Designing a minibinder for the RCK domain of YbaL

The binder covers a largely hydrophobic surface where helix meets sheet, edged with charged side chains, on the N-terminal RCK domain of YbaL, a putative cation/proton antiporter from Escherichia coli. Every complex here is a computed model, and every binding outcome a prediction.

Target sequence: CNHALLVGYGRVGSLLGEKLLASDIPLVVIETSRTRVDELRERGVRAVLGNAANEEIMQLAHLECAKWLILTIPNGYEAGEIVASARAKNPDIEIIARAHYDDEVAYITERGANQVVM

Starting binder, 68 residues: DDDIFQEVLLFMIAFGFAAGKIDEEQLKELQKLMKEYEKEKKKKKKKKKKKREKLLEKAIKLLKKIMN

Predicted complex (target, then binder):
């Protein structure tokens, strides 16, 4: 609880996650890559293997009591679906998402993201 | 790559604001610096590269001061 949920631990996500860990922010990573999850767990970083669009995966990551949700996944429409689901489960969570196109920014914001990074 | 670093820095600015570490005035200043960086990045001239690097240094220093 009171942790940051980081979805995606690729090139952007891993650099961001390392900076969050260095700042002593409690972190849970959600990743679809078993290799990345195994590497995180070996380092003592909490990680959940699965798709963040799946409510069961978010339940395992304790979405209901997280402070921040940070989506580094590249697909803005997938991000918007995750944002809407997360907002429904946790109305107060601060959500930061990634987008590449202006229509994705509008879509993700409409779904409940607090900030969208382009 | 510059694009990855730029994106990570944008996320850190957004997180700093979401975490209450950055107020609205500081957010606007940081966003202005990143906007200026993007404008200079598109020019891709050698002299403009040094200006871009200085803009990033200013943003990083301000963010570090605010976050810690």
């Amino acid at each position: 609880c009171n942790h940051a949920l980081l979805v995606g631990y690729g090139r952007v996500g891993s650099l961001l996650g390392e900076k969050l860990l260095a700042s002593d922010i409690p972190l849970v990573v959600i990743e679809t890559s078993r290799t990345r999850v195994d590497e995180l767990r070996e380092r003592g970083v909490r990680a959940v293997l699965g798709n963040a669009a799946n409510e069961e995966i978010m339940q395992l990551a304790h979405l209901e009591c997280a402070k921040w949700l940070i989506l580094t996944i590249p697909n803005g429409y997938e991000a918007g679906e995750i944002v809407a689901s997360a907002r429904a489960k946790n109305p107060d969570i601060e959500i930061i998402a990634r987008a590449h196109y202006d229509d994705e920014v509008a879509y993700i914001t409409e779904r409940g993201a607090n900030q969208v990074v382009m | 790559d510059d694009d990855i670093f730029q994106e990570v820095l944008l996320f850190m600015i957004a997180f700093g604001f979401a975490a209450g570490k950055i107020d609205e005035e500081q957010l606007k200043e940081l966003q202005k610096l990143m906007k200026e960086y993007e404008k200079e990045k598109k020019k891709k001239k050698k002299k403009k590269k040094k200006k871009r690097e200085k803009l990033l240094e200013k943003a990083i220093k301000l963010l570090k001061k605010i976050m810690n």

Each design makes one or more swaps in the parent, the best binder so far, and is compared with it.

1. The binder's Val8 rests against target Val12, Leu15 and Lys19. What does V8W do? Result: predicted binding is weaker, and the parent stays. Trp8 hydrogen-bonds to the backbone of target Leu15 and reaches Leu16, but leaves Val12 and Lys19. The ring may be too bulky to sit where valine does.

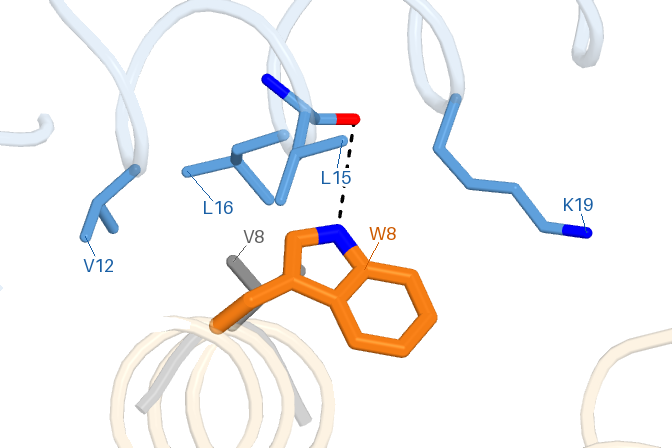
V8W, with the old side chain gray, the new one orange, and target Val12, Leu15, Leu16 and Lys19 blue. Only one of the repeated predictions is pictured each time, with dashes for its possible hydrogen bonds; a bond that most other predictions lack is treated as absent in the text.

2. How do A14Y, E38H and L63Y fare? Ala14 touches target Ile96 and Gln115, with a backbone hydrogen bond to the latter; the other two make no steady contact. Result: the swaps are predicted to improve binding, and this becomes the parent. Tyr14 loses that bond but extends to target Val117, His38 hydrogen-bonds to the backbone of target Met118, and Tyr63 stays off the interface. Wider coverage of the sheet may help, though no swap is tested alone.

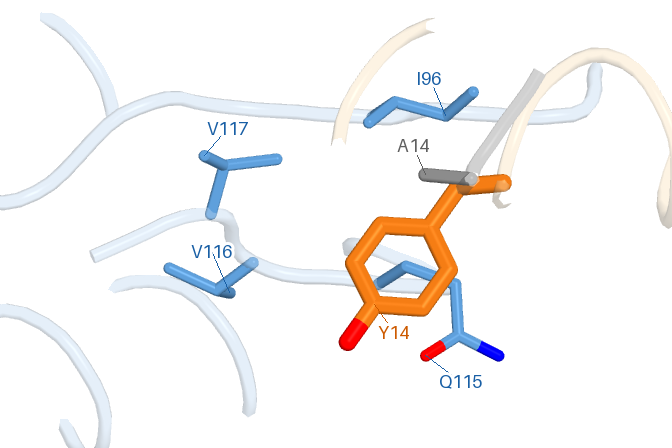
A14Y beside target Ile96, Gln115 and Val117.

3. What follows from I4N, F11W and A19V? Ile4 touches target Arg11 and Val12, Ala19 grazes target Trp68, and Phe11 nestles among target Val12, Leu16, Ile70, Thr72, Ile96, Ala97, Arg98 and Val117. Result: predicted binding is far weaker, and the swaps are dropped. The binder cannot be placed reliably. Tryptophan may overfill the pocket, but the other swaps could share the blame.

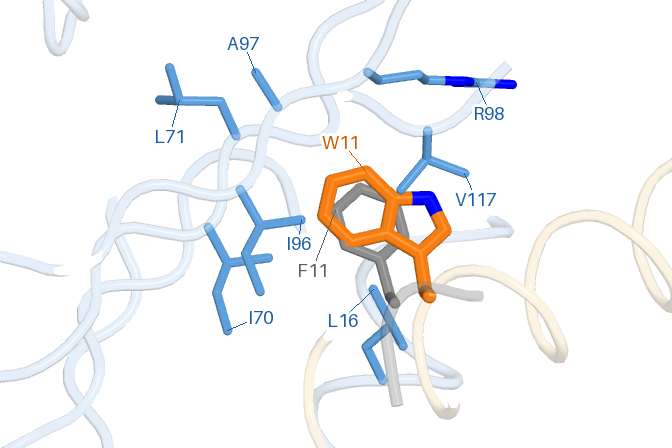
F11W with target Leu16, Ile70, Ile96 and Arg98.

4. What about D1S, E7T, M12L and R52A? Glu7 forms a salt bridge with target Arg98 and touches Val117, while Met12 lies on target Leu16 and Lys19. Asp1 brushes target Arg11, and Arg52 has no steady partner. Result: predicted binding is stronger, and all four carry forward. Thr7 moves to target Val12, Ser1 and Leu12 keep their predecessors' contacts, and Ala52 makes none. The salt bridge and the binder's His38 hydrogen bond both disappear, so neither seems essential; the contacts leave the gain unexplained.

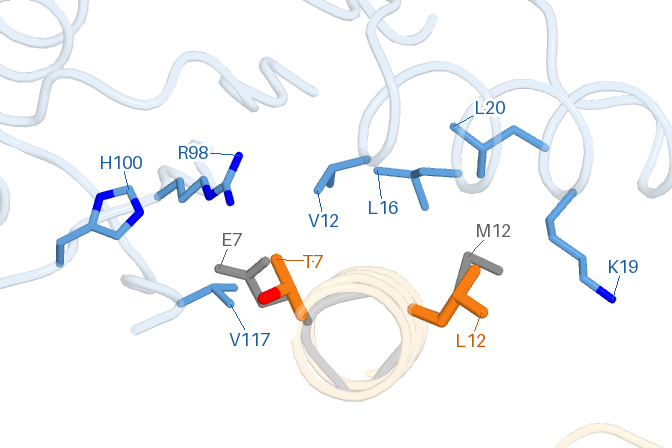
E7T and M12L with target Val12, Leu16, Lys19 and Arg98.

5. The binder's Leu10 leans on target Val117, Phe17 skims target Gln115, and Asp23 sits in a loop without steady contact. What do L10G, F17Y and D23S do? Result: they are predicted to impair binding and are discarded. Gly10 hardly reaches Val117, and neither Tyr17 nor Ser23 engages the target. Glycine removes a hydrophobic side chain and tends to loosen helices, which may contribute.

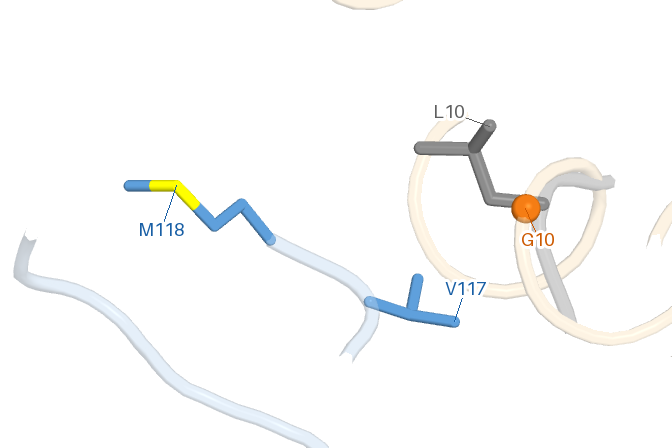
L10G near target Val117 and Met118.

6. How does the parent take Q6V, T7M and F15Y? Gln6 grazes target Met118, Thr7 touches target Val12, and Phe15 sits among target Leu20, Ile25, Trp68 and Ile70. Result: the set is predicted to be very harmful, and the parent stands. No dependable bound arrangement emerges. Burying tyrosine's hydroxyl in a greasy pocket could be costly, though that swap is not isolated.

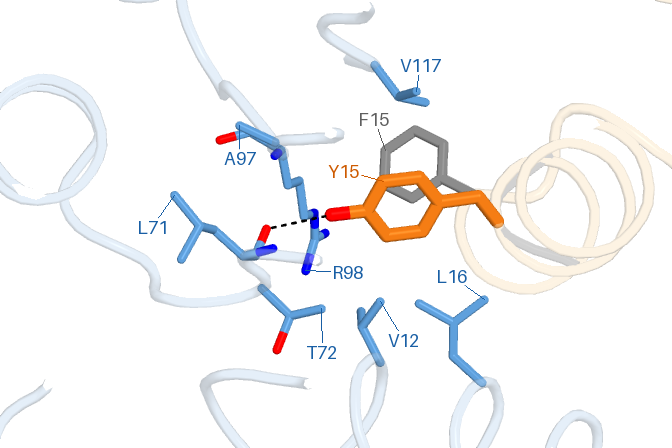
F15Y, with the old binder laid onto the new pose, near target Val12, Leu16, Thr72 and Arg98.

7. What happens with I4V, L10Y and F11I, where Ile4 touches target Arg11, Leu10 touches target Val117, and Phe11 fills its pocket between helix and sheet? Result: predicted binding is much weaker, so none is kept. Val4 and Tyr10 retain the old partners, but Ile11 holds only target Leu16, Ile96 and Val117. An underfilled pocket is a likely contributor.

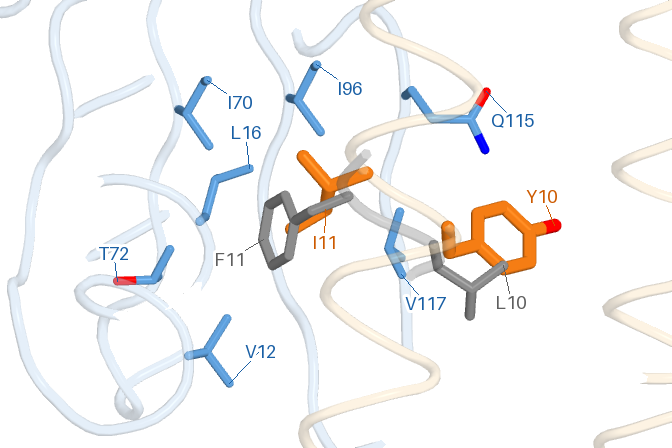
F11I and L10Y with target Leu16, Ile70, Ile96 and Val117.

8. The binder's Ala18 touches target Glu94. What does A18M change? Result: predicted binding is about the same, and the parent remains. Met18 adds target Trp68, Ile96 and Gln115, while binder Ala19 loses Trp68. This edge apparently has room for a longer side chain without rewarding it.

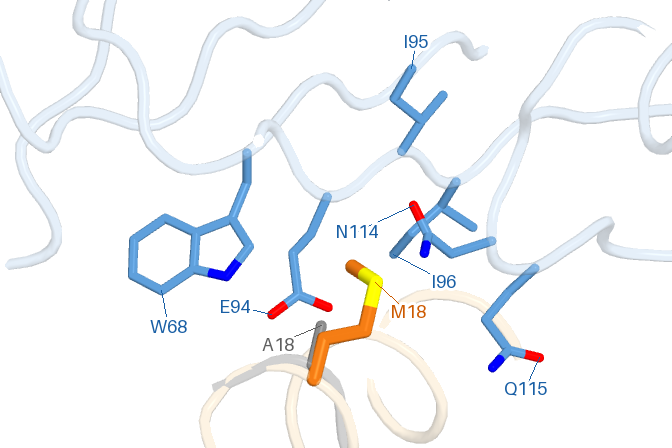
A18M beside target Trp68, Glu94, Ile96 and Gln115.

9. What of L10S, F17Y and E29P? Leu10 rests on target Val117, Phe17 brushes target Gln115, and Glu29 has no steady contact. Result: the combination is predicted to be harmful and is set aside. Ser10 and Tyr17 keep those contacts, and Pro29 makes none. Serine offers valine less hydrophobic surface, and proline may disturb the binder's second helix; either could matter.

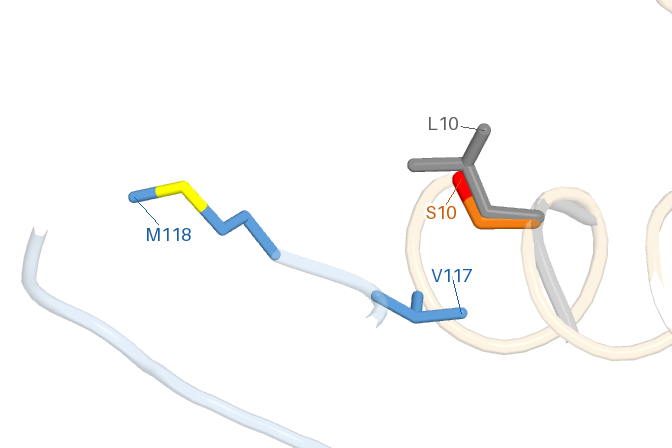
L10S near target Val117 and Met118.

10. The binder's Tyr14 lies across target Ile96, Gln115 and Val117. How does Y14M compare? Result: the swap is predicted to be harmless but brings no clear gain, so tyrosine stays. Met14 covers the same residues, suggesting that this spot needs neither the ring nor its hydroxyl.

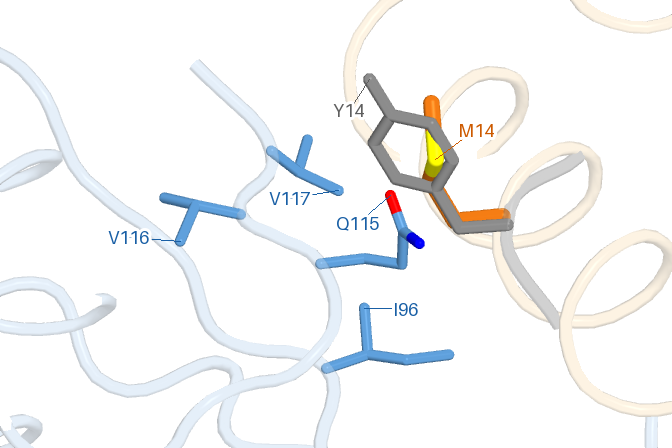
Y14M against target Ile96, Gln115 and Val117.

11. What does F15T do, given that Phe15 contacts target Leu20, Ile25, Trp68 and Ile70? Result: it is predicted to impair binding severely, and phenylalanine is retained. Thr15 reaches only Trp68. A short, polar side chain probably cannot fill this hydrophobic pocket, and a new salt bridge from binder Asp2 to target Arg98 does not compensate.

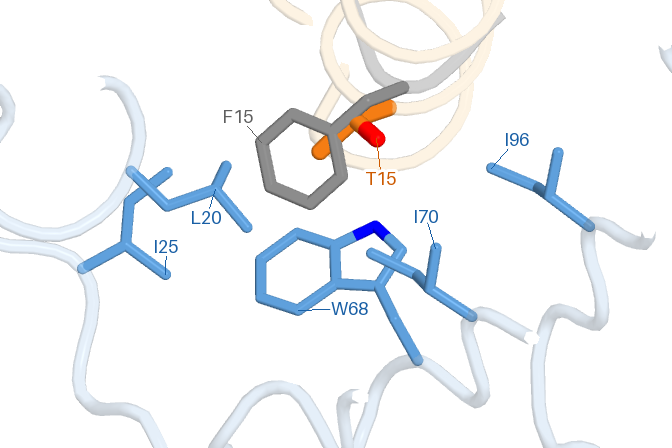
F15T with target Leu20, Ile25, Trp68 and Ile70.

12. The binder's Thr7 touches target Val12. What comes of T7I? Result: predicted binding is far weaker, and the parent is unchanged. Ile7 still touches Val12, so the contacts do not explain the drop. Possibly a purely hydrophobic side chain is poorly suited to a position near the charged target Arg98.

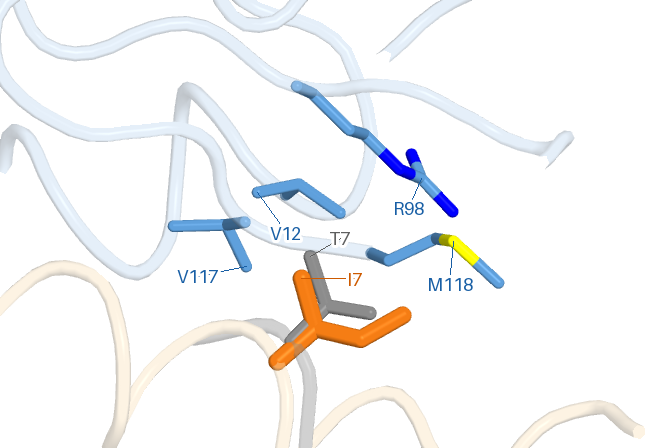
T7I with target Val12, Arg98 and Val117.

13. And Q6W, where Gln6 only skims target Met118? Result: predicted binding hardly changes, and glutamine stays. Trp6 settles against Met118, but added packing at this margin seems to count for little.

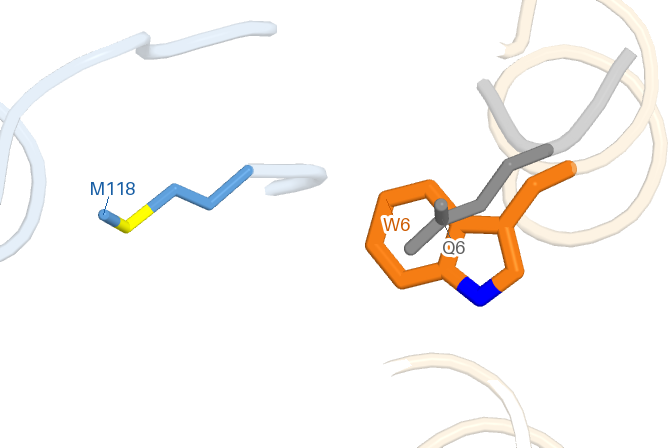
Q6W beside target Met118.

14. How do I4D, L10G and E57K play out? Ile4 touches target Arg11, Leu10 touches target Val117, and Glu57 has no steady partner. Result: they are predicted to impair binding and are not adopted. Asp4 gains a salt bridge with Arg11, but Gly10 nearly loses Val117, and the binder's Phe11, Tyr14 and Phe15 each give up some packing. Lys57 remains uninvolved. The lost hydrophobic contact may outweigh the new charge pair.

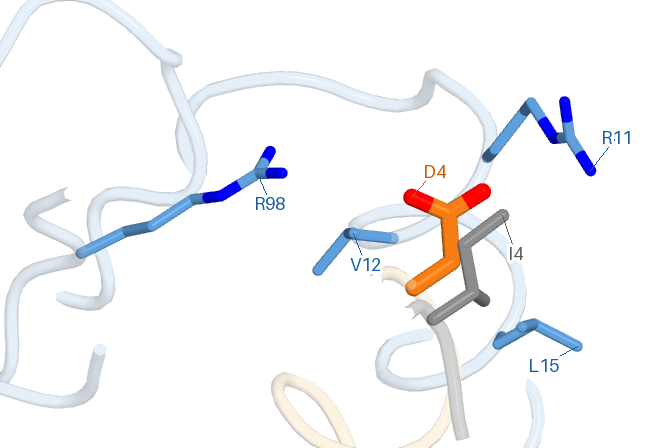
I4D with target Arg11, Val12, Leu15 and Arg98.

15. What is the effect of F17Y, A18S, M34A and Y37F? Phe17 grazes target Gln115 and Ala18 touches target Glu94, while Met34 and Tyr37 lack steady target contacts. Result: predicted binding is much weaker, and the parent holds. Ser18 hydrogen-bonds to target Trp68 and Glu94, and the other three gain no partners. The contacts offer no clear cause; stripping water from serine or unsettling the binder's second helix might be responsible.

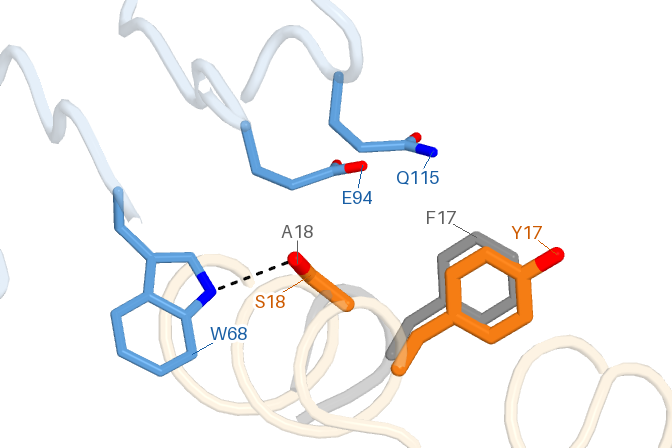
A18S and F17Y with target Trp68, Glu94 and Gln115.

16. The binder's Phe11 and Phe15 occupy their pockets, and its Leu12 lies on target Leu16 and Lys19. Where do F11W, L12W and F15Q lead? Result: together they are predicted to be very harmful, and are rejected. The model gives no trustworthy placement. Crowding at positions 11 and 12, with a polar group at 15, plausibly spoils the hydrophobic face.

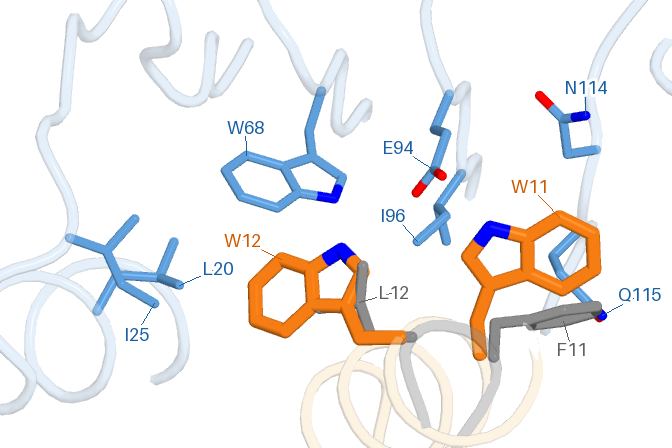
F11W and L12W, with the old binder laid onto the new pose, near target Leu20, Ile25, Trp68 and Ile96.

17. What does T7Q do where Thr7 meets target Val12? Result: predicted binding is slightly stronger, and the swap is kept. Gln7 leaves Val12, hydrogen-bonds to target Arg98 and rests on Val117. Its neutral amide seems to suit the arginine, while its length allows some packing on the sheet.

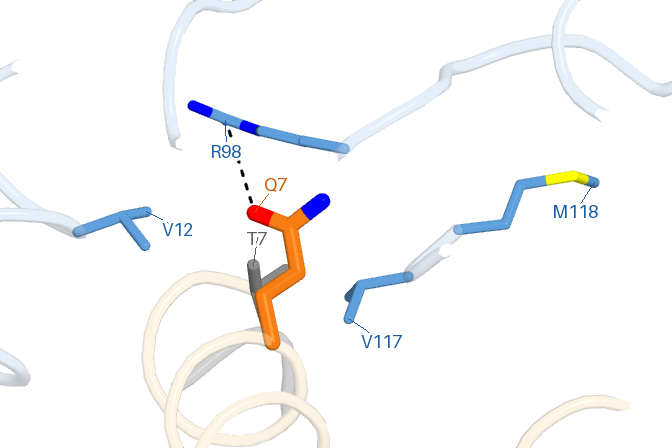
T7Q with target Val12, Arg98 and Val117.

Design 17 is the best overall, carrying D1S, E7Q, M12L, A14Y, E38H, R52A and L63Y relative to the start. Its predicted binding is far stronger than the starting binder's, and its modelled interface is moderately confident.

Final sequence: SDDIFQQVLLFLIYFGFAAGKIDEEQLKELQKLMKEYHKEKKKKKKKKKKKAEKLLEKAIKLYKKIMN

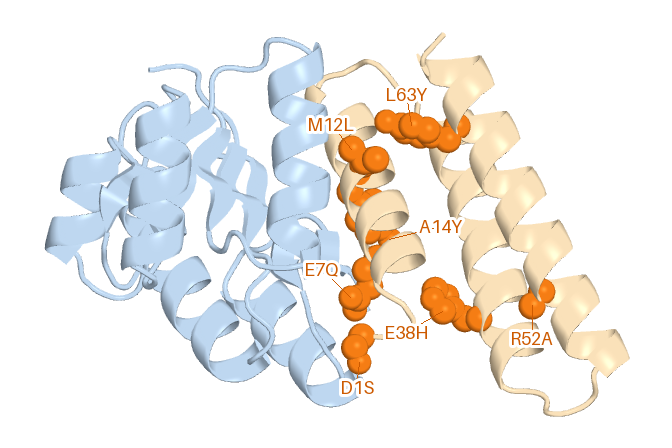
The final complex, with the target pale blue, the binder pale orange, and side chains that differ from the start as orange spheres.

What, then, does this target want? The predictions favor an interface carried by the binder's first helix and anchored by two phenylalanines: Phe11 among target Leu16, Ile70, Ile96 and their neighbors, and Phe15 against target Leu20, Ile25, Trp68 and Ile70. Every design replacing either has far weaker predicted binding, although only position 15 is tested alone.

Around these anchors, the models favor aliphatic side chains at binder positions 8, 10 and 12, and tyrosine or methionine at 14 to span the sheet. Position 7 does best with a neutral polar residue, with glutamine slightly ahead of threonine. Positions 6 and 18 accept extra bulk without benefit.

The predictions argue against tryptophan at 8, isoleucine at 7 and threonine at 15 and, less certainly because other swaps accompany them, glycine or serine at 10 and tyrosine at 17. They also discourage giving up hydrophobic packing in exchange for a new hydrogen bond or salt bridge at the rim.